Interviewer: The site on this bacterial metal-sulfur cluster assembly factor is mostly loops, mixing greasy side chains with charges and glycine backbone. How does a nanobody cover the greasy parts without stranding polar groups away from water?

Designer: Each mutation tests that balance against the parent, meaning the best design so far. All the structures and binding effects here are computed, and none is measured.

Interviewer: The target sequence is: MNQNKLQKANPMNEAEVREVLKTVVDPEIGINIVDLGLIYKIETQPDSIRVELTMTSPTCPLHQVIITQMEQILRQNFPDAKNIDSQLVWYPPWSPDMMSDEAKSRLGWGL

The starting nanobody is: EVQLVESGGGLVQAGGSLRLSCVASGITIGSGAVAWYRQPPGNERDWVATILFQFTHYADSVKGRFTVSRDNAKNTLYLQMNSLEPEDTATYYCWDKPHDIWGQGTLVTVSS

This is the structural model for those sequences.
Amino acid sequence: MNQNKLQKANPMNEAEVREVLKTVVDPEIGINIVDLGLIYKIETQPDSIRVELTMTSPTCPLHQVIITQMEQILRQNFPDAKNIDSQLVWYPPWSPDMMSDEAKSRLGWGL
Amino acid sequence: EVQLVESGGGLVQAGGSLRLSCVASGITIGSGAVAWYRQPPGNERDWVATILFQFTHYADSVKGRFTVSRDNAKNTLYLQMNSLEPEDTATYYCWDKPHDIWGQGTLVTVSS
Repeated sequence: MNQNKLQKANPMNEAEVREVLKTVVDPEIGINIVDLGLIYKIETQPDSIRVELTMTSPTCPLHQVIITQMEQILRQNFPDAKNIDSQLVWYPPWSPDMMSDEAKSRLGWGL
Repeated sequence: EVQLVESGGGLVQAGGSLRLSCVASGITIGSGAVAWYRQPPGNERDWVATILFQFTHYADSVKGRFTVSRDNAKNTLYLQMNSLEPEDTATYYCWDKPHDIWGQGTLVTVSS
């Protein structure tokens, strides 16, 4: 089956953007921002990407580092995006229960 | 060298209180999840509590009696144990999960 080799122009869909964002790692926790549950929303249009994200704490000084890395990797992987917009949001407040099961297990959350 | 060192264990009467400390050196424990485990005599090591940032979780057997906290300036994890019962007798260990480092343990004995 060759269904995984769709060679048409990449439309920058949510799944592809989310997969790319898994390369962005929180430098203090050592877990990528997708598995940490920091990505609340991904919106794509043919020439733009908008990401709503949060942080583990409202006073976290690392948000600029993470946003810069996120925008850089998105530009590298989606050169047709004329606009890449990041919006830091605080509702709902992040909690460790938003992490993936793998991230919870690695951090010992819940057990 | 990276180390976690527990202290504060000892002999205490049932109903009493004790505060354990876990001091880290060579790593910063405030950047990720850290946990307390305990090993009762002759038994396997059991999870007690975890702290991740400002969020805490507790085993049902200690909920309401134990409080985990962290002082990032002192690079220290604490376990406040109140209303101690003989079943709380164990060697208590701290675990820095991101670095997979355990302390050597501190013995708590609760007598009736």

Numbering is sequential along each chain, with no antibody scheme. What touches what at the outset?

Designer: In the binder's CDR2, Leu52, Phe53 and Phe55 cover a patch that includes target Ile29, Trp94, Pro96 and Trp109. Binder Ser31, Thr50 and His57 hydrogen-bond to target backbone. Binder Ala33 and Lys97 lie against target Leu107, and framework Trp47 meets target Leu111.

Interviewer: Would the binder bind better or worse after Gly32→Ala?

Designer: Neither, it is predicted to be similar. This CDR1 glycine has no lasting target contact, and the added methyl only grazes target Leu107, apparently too little to matter. The parent stays.

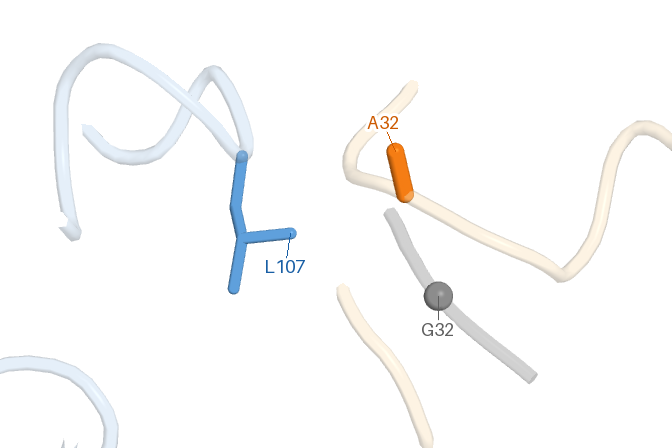
Gly32→Ala beside target Leu107, with the old side chain gray, the new one orange and target residues blue. The close-ups each come from a single predicted structure, whose polar contacts are dashed; the discussion ignores those that don't recur across predictions.

Interviewer: Classify the effect of Ser31→Asn + Thr50→Trp + Phe53→His on binding as increased, decreased or unchanged.

Designer: Decreased, in the prediction. In the parent, Ser31 and Thr50 bond to the backbone of target Glu28 and Gly108, while Phe53 covers target Ile29, Thr56 and Trp94. Tryptophan may crowd the loop and histidine is more polar, but the mutant cannot be placed reliably, so the cause stays open.

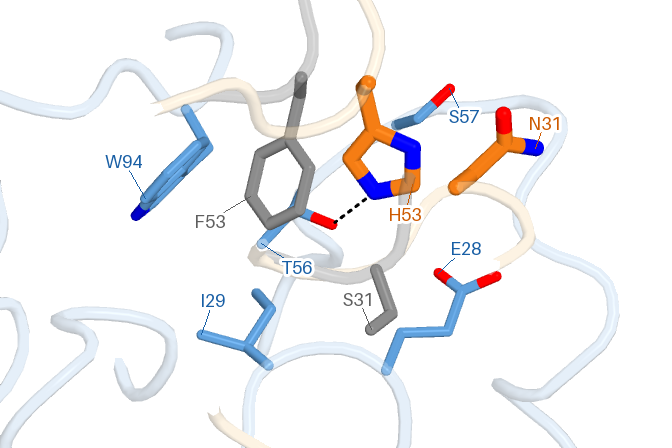
Phe53→His and Ser31→Asn with target Glu28, Ile29, Thr56 and Trp94.

Interviewer: With Phe55→Leu + Lys97→Ser + Pro98→Asp, is binding tightened or loosened?

Designer: Greatly loosened, by the look of the model, with no dependable pose. The binder gives up a ring lying against target Trp94, Ser95, Pro96 and Trp109. CDR3 also trades lysine's reach and proline's rigidity for short polar groups near target Leu107. Any of these could hurt.

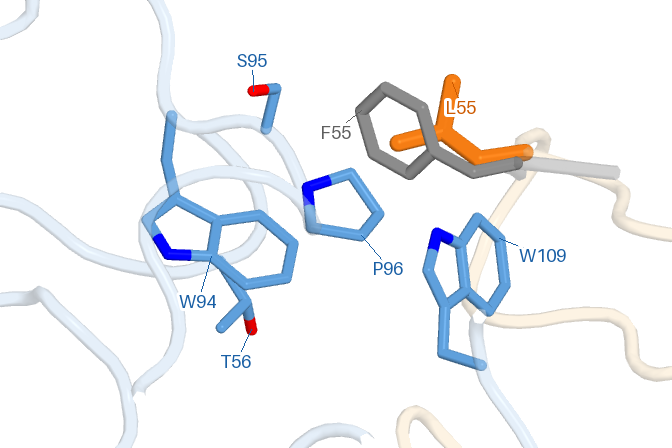
Phe55→Leu with target Trp94, Ser95, Pro96 and Trp109.

Interviewer: Better or worse after Ser31→Asn + Gln54→Glu + Phe55→Tyr?

Designer: Worse, as predicted binding goes, and the new contacts are uncertain. Binder Gln54 only brushes target Thr56. A charge there and a hydroxyl on the neighbouring ring might both be costly to strip of water, though neither is separated from the mutation at 31.

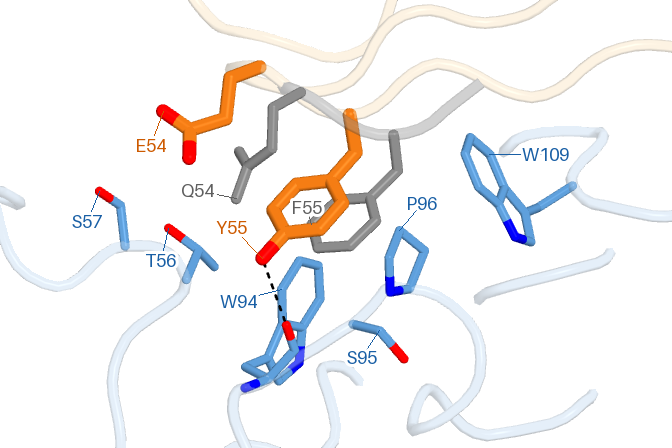
Phe55→Tyr and Gln54→Glu with target Thr56, Trp94, Pro96 and Trp109.

Interviewer: How would you classify Ser31→Arg + Ala33→Val + Phe55→Met?

Designer: Predicted binding is decreased, so the starting design remains the parent. Valine adds branching where binder Ala33 meets target Leu107, arginine brings a long charged chain near target Glu28, and flexible methionine replaces a flat ring. Without a trustworthy pose, I cannot say which matters.

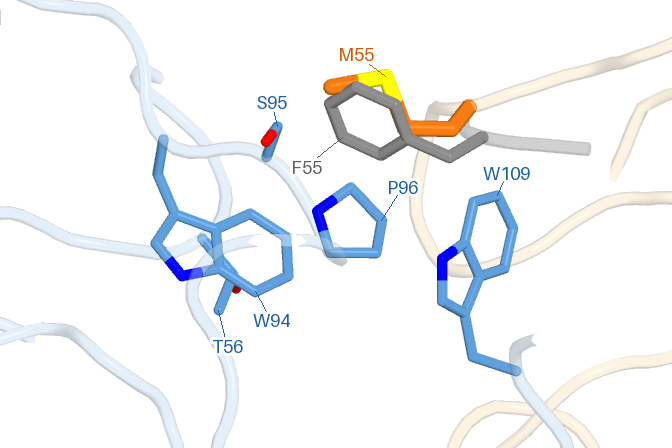
Phe55→Met with target Trp94, Pro96 and Trp109.

Interviewer: Does Thr50→Asn alone tighten or loosen binding?

Designer: It loosens it, according to the model. Both residues hydrogen-bond to the backbone of target Gly108 and rest against target Trp109, so the contacts don't explain the loss. Keeping a hydrogen bond is no guarantee of an equally good design.

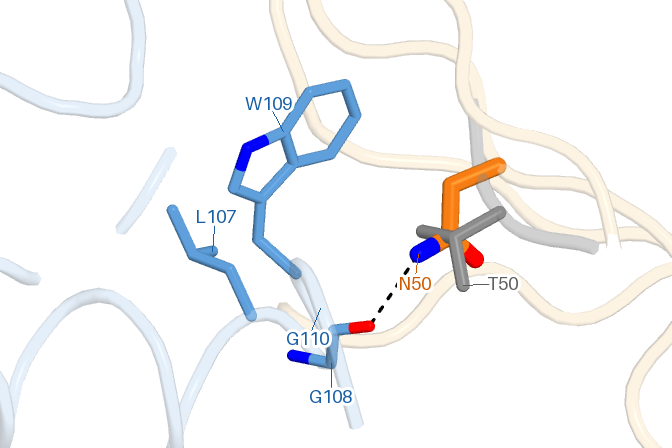
Thr50→Asn with target Leu107, Gly108, Trp109 and Gly110.

Interviewer: Would it bind better or worse after Val34→Met + His57→Lys + Lys97→Tyr?

Designer: Better, the prediction says, and this mutant becomes the parent. Binder Lys97 lies against target Leu107 and Gly108, whereas Tyr97 presses on target Arg106 and Leu107 and hydrogen-bonds to that arginine. Binder Lys57 keeps histidine's contacts with target Trp109 and Gly110, and position 34 has no steady contact either way. Tyrosine's ring and hydroxyl plausibly suit this mixed surface, but the gain belongs to the trio.

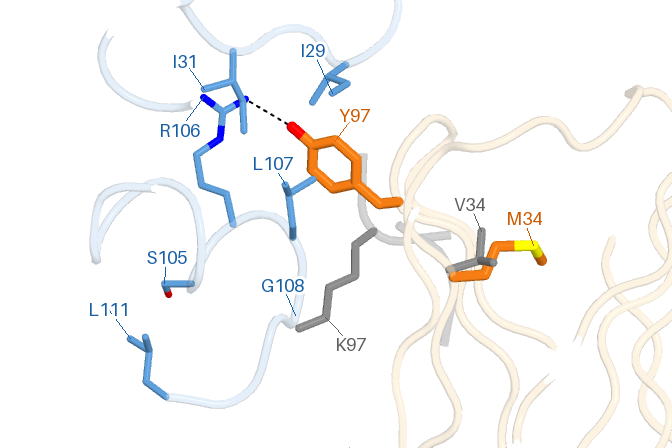
Lys97→Tyr and Val34→Met with target Ile29, Arg106, Leu107 and Gly108.

Interviewer: Classify Ser31→Tyr + Lys57→His + Tyr97→Lys: increased, decreased or unchanged?

Designer: Sharply decreased, as modelled, with no clear placement. Two mutations restore starting residues, removing the tyrosine that bonds to target Arg106. The third puts a large ring where binder Ser31 now just skims target Glu28, so this is no clean test of the reversals.

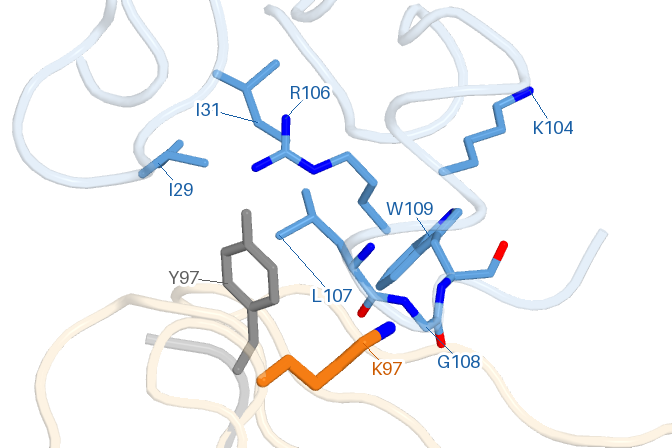
Tyr97→Lys, overlaid on the parent's pose, with target Arg106, Leu107 and Gly108.

Interviewer: With Thr28→Asp, is binding tightened or loosened?

Designer: Tightened, by the look of the prediction, and Asp28 joins the parent. Neither residue at this CDR1 position holds a target contact. Elsewhere, binder Trp95 now meets target Gly108, and binder Tyr97 reaches target Ile29, bonding to its backbone. The effect seems indirect, perhaps through how the binder's loops settle.

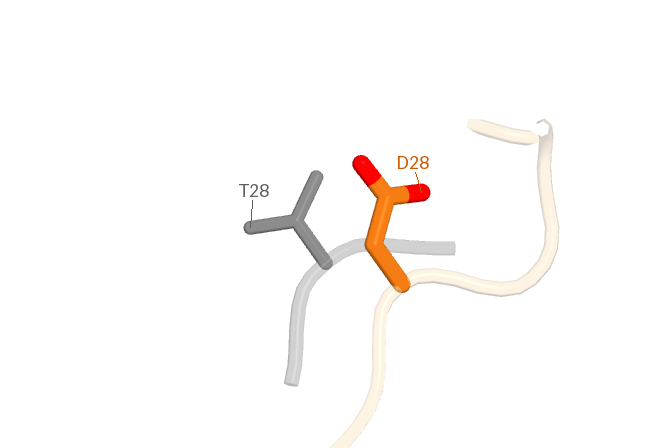
Thr28→Asp, with no target residue close enough to draw.

Interviewer: Better or worse after Ala33→Glu + Thr50→Ile + Tyr97→Phe?

Designer: Much worse, in the model, which finds no convincing arrangement. The binder loses the Thr50 hydroxyl near target Gly108 and the Tyr97 hydroxyl near target Ile29 and Arg106. It also gains a carboxylate beside greasy target Leu107. Each is a plausible cost.

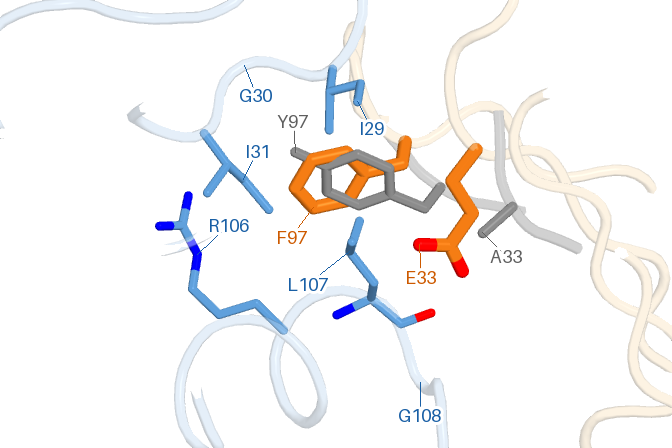
Tyr97→Phe and Ala33→Glu with target Ile29, Arg106 and Leu107.

Interviewer: How do you classify Phe53→Met + Phe55→Met + Tyr97→Asn?

Designer: As a large predicted decrease. Three binder rings go at once, two from around target Trp94 and one spanning target Ile29 and Leu107. The replacements probably cannot supply such broad, rigid surfaces, although their own contacts remain unresolved.

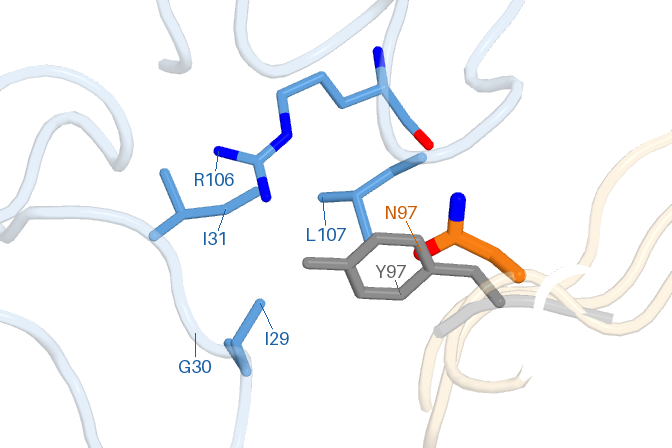
Tyr97→Asn, overlaid on the parent's pose, with target Ile29, Ile31, Arg106 and Leu107.

Interviewer: Tightened or loosened with Ser31→Asn + Ala33→Gln + Tyr97→Phe?

Designer: Loosened a great deal, the calculation suggests. Glutamine puts a long polar chain where a methyl meets target Leu107, and phenylalanine cannot make tyrosine's side-chain hydrogen bonds. That reasoning rests on the parent, since this mutant's geometry is uncertain.

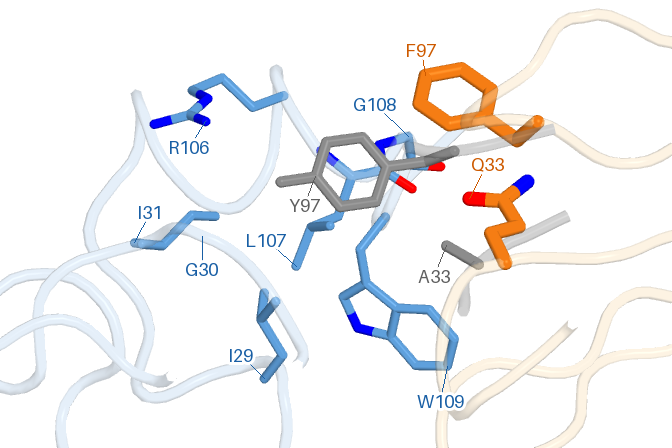
Tyr97→Phe and Ala33→Gln with target Ile29, Arg106, Leu107 and Trp109.

Interviewer: Would it bind better or worse after Leu52→Asn + Phe55→Tyr + Lys57→Arg?

Designer: Far worse is the prediction, and no reliable pose emerges. All three parent residues touch target Trp109, and Leu52 and Phe55 also cover target Pro96. Adding an amide and a hydroxyl may spoil that hydrophobic cover, while arginine may fit differently near target Gly110.

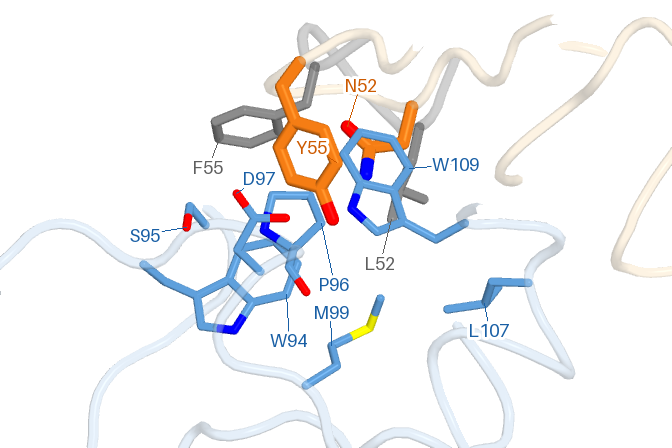
Leu52→Asn and Phe55→Tyr, overlaid on the parent's pose, with target Trp94, Pro96 and Trp109.

Interviewer: Classify the effect of Asp100→Asn.

Designer: Strongly decreased, in the computed result. Neither version of this CDR3 residue steadily touches the target. Yet binder Lys57 loses its bond to target Gly110, binder Thr50 its packing against target Gly108, and binder Tyr97 its packing against target Ile29, while binder Trp47 picks up target Leu111. The aspartate may help hold CDR3 in shape, and it stays.

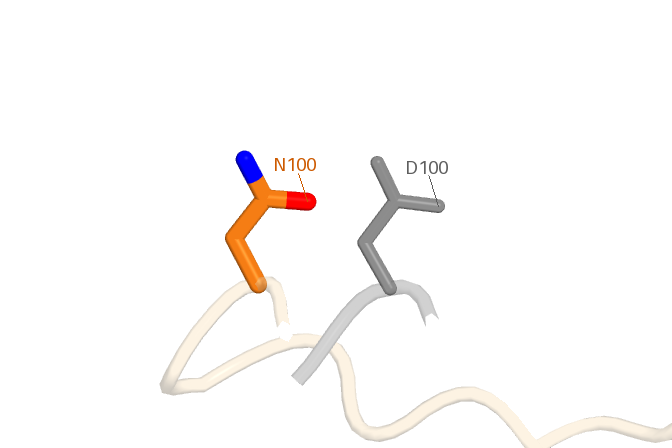
Asp100→Asn, with no target residue near enough to show.

Interviewer: With Ser31→Asn + Phe53→Ala + Tyr97→Phe, is binding tightened or loosened?

Designer: Loosened, going by the model. Binder Asn31 bonds through its backbone to target Glu28, and binder Leu52 gains target Trp94 and Met99. But Ala53 gives up the ring's hold on target Ile29 and Trp94, and Phe97 keeps its packing without either hydrogen bond. Binder Trp47 and Thr50 also lose their bonds to target Gly108. The losses apparently outweigh the gains.

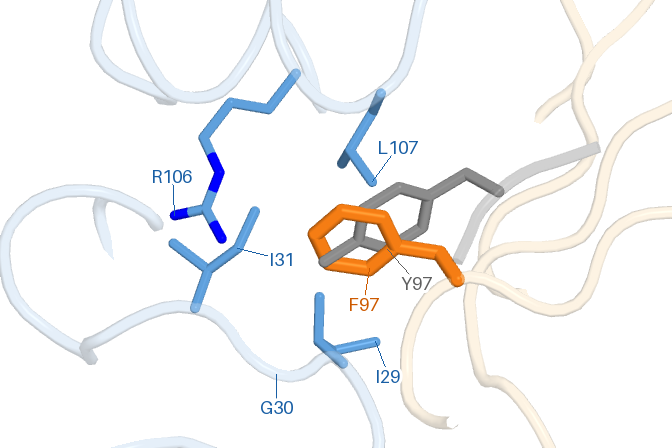
Tyr97→Phe with target Ile29, Gly30, Ile31, Arg106 and Leu107.

Interviewer: Better or worse after Ser31→Met?

Designer: Neither, binding is expected to be similar, and the parent keeps serine. Both side chains only glance off target Glu28, so the extra length seems to find nothing useful to cover.

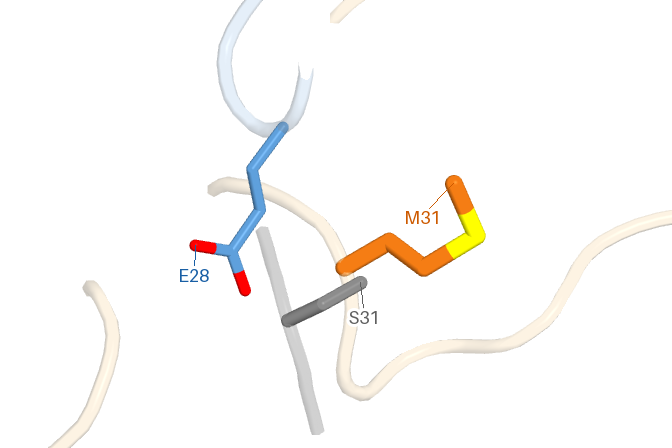
Ser31→Met beside target Glu28.

Interviewer: Is binding increased, decreased or unchanged by Thr50→Ala?

Designer: Increased, in the prediction, making this the new parent. Alanine gives up the hydrogen bond to target Gly108 but still touches target Trp109, and binder Lys57 gains a salt bridge with target Asp97. Since asparagine keeps that bond and fares worse, I infer that small size matters more here, perhaps letting CDR2 settle more comfortably.

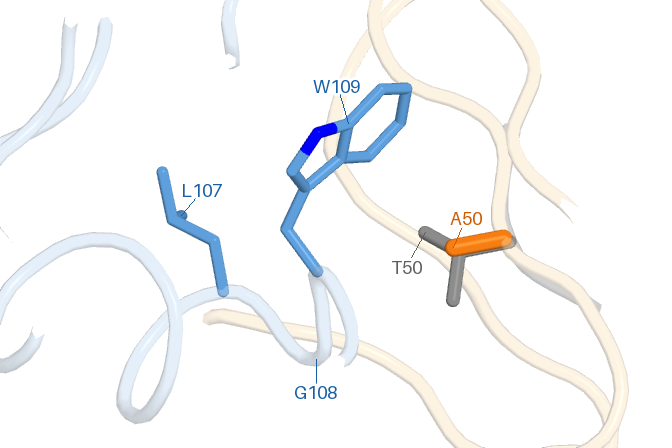
Thr50→Ala with target Leu107, Gly108 and Trp109.

Interviewer: Does Ala33→Leu tighten or loosen it?

Designer: Predicted binding loosens markedly. Alanine sits against target Leu107, whereas leucine meets target Gly108 and Trp109. Binder Trp47 loses its contacts with target Gly108 and Gly110, and binder Ala50 comes off target Trp109. The larger side chain probably wedges its neighbours away from the loop.

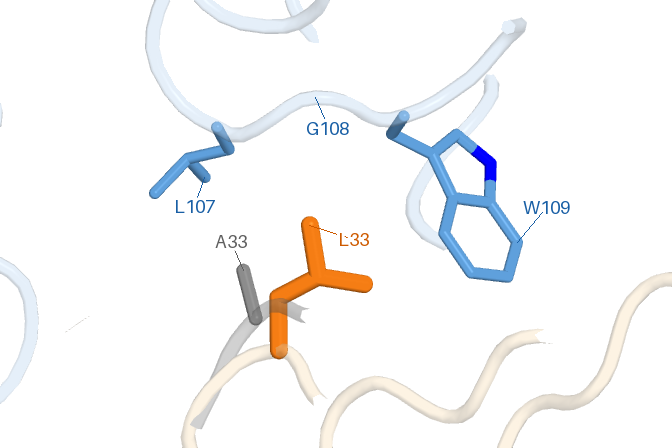
Ala33→Leu with target Leu107, Gly108 and Trp109.

Interviewer: Would the binder bind better or worse after Tyr97→Lys alone?

Designer: Far worse, as computed. Tyrosine hydrogen-bonds to target Ile29 and Arg106 and lies against Ile29 and Leu107, while lysine meets only target Gly108. The pose shifts, and although binder Ala33 gains a backbone bond to target Leu107, binder Trp47 loses its grip on target Gly108 and Gly110. This isolates the value of the tyrosine, which seems to brace two stretches of the target.

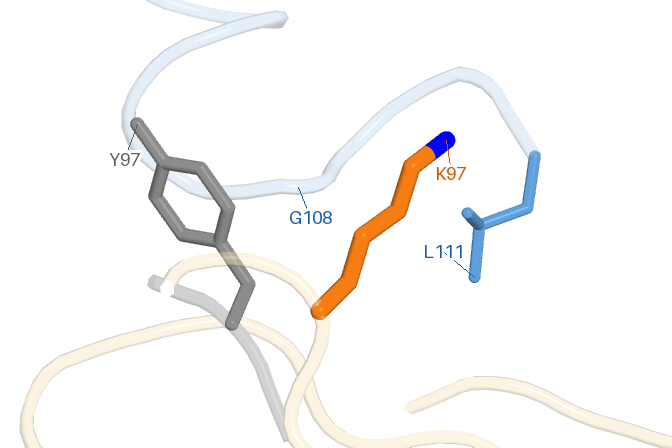
Tyr97→Lys, with the parent laid onto the mutant's pose, near target Gly108 and Leu111.

Interviewer: Which design comes out best overall?

Designer: The one carrying Thr28→Asp + Val34→Met + Thr50→Ala + His57→Lys + Lys97→Tyr. It is predicted to bind far better than the start, and its interface is modelled with confidence.

Its sequence is: EVQLVESGGGLVQAGGSLRLSCVASGIDIGSGAMAWYRQPPGNERDWVAAILFQFTKYADSVKGRFTVSRDNAKNTLYLQMNSLEPEDTATYYCWDYPHDIWGQGTLVTVSS

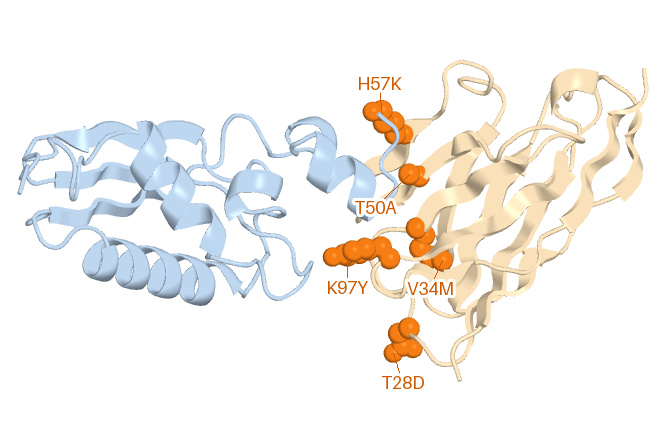
The whole final complex, with the target pale blue, the binder pale orange and side chains that differ from the start as orange spheres.

Interviewer: So what does this target want from a binder?

Designer: The predictions favor hydrophobic cover from binder Leu52, Phe53 and Phe55 over target Ile29, Trp94, Pro96 and Trp109, though those positions change only in combinations. They favor tyrosine at binder position 97, for both packing and hydrogen bonds. Lysine at binder 57 reaches target Asp97 and the Gly110 backbone, while binder Trp47 and Trp95 hold the loop around target Gly108.

Facing that same stretch, they favor alanine at binder 33 and 50. Away from the contacts they favor aspartate at binder 28 and 100, while 31 and 32 each tolerate a substitution without gain. They argue against adding bulk at 33 or 50, making the CDR2 patch more polar, stripping its rings, or assuming that a residue with no target contact is free to change.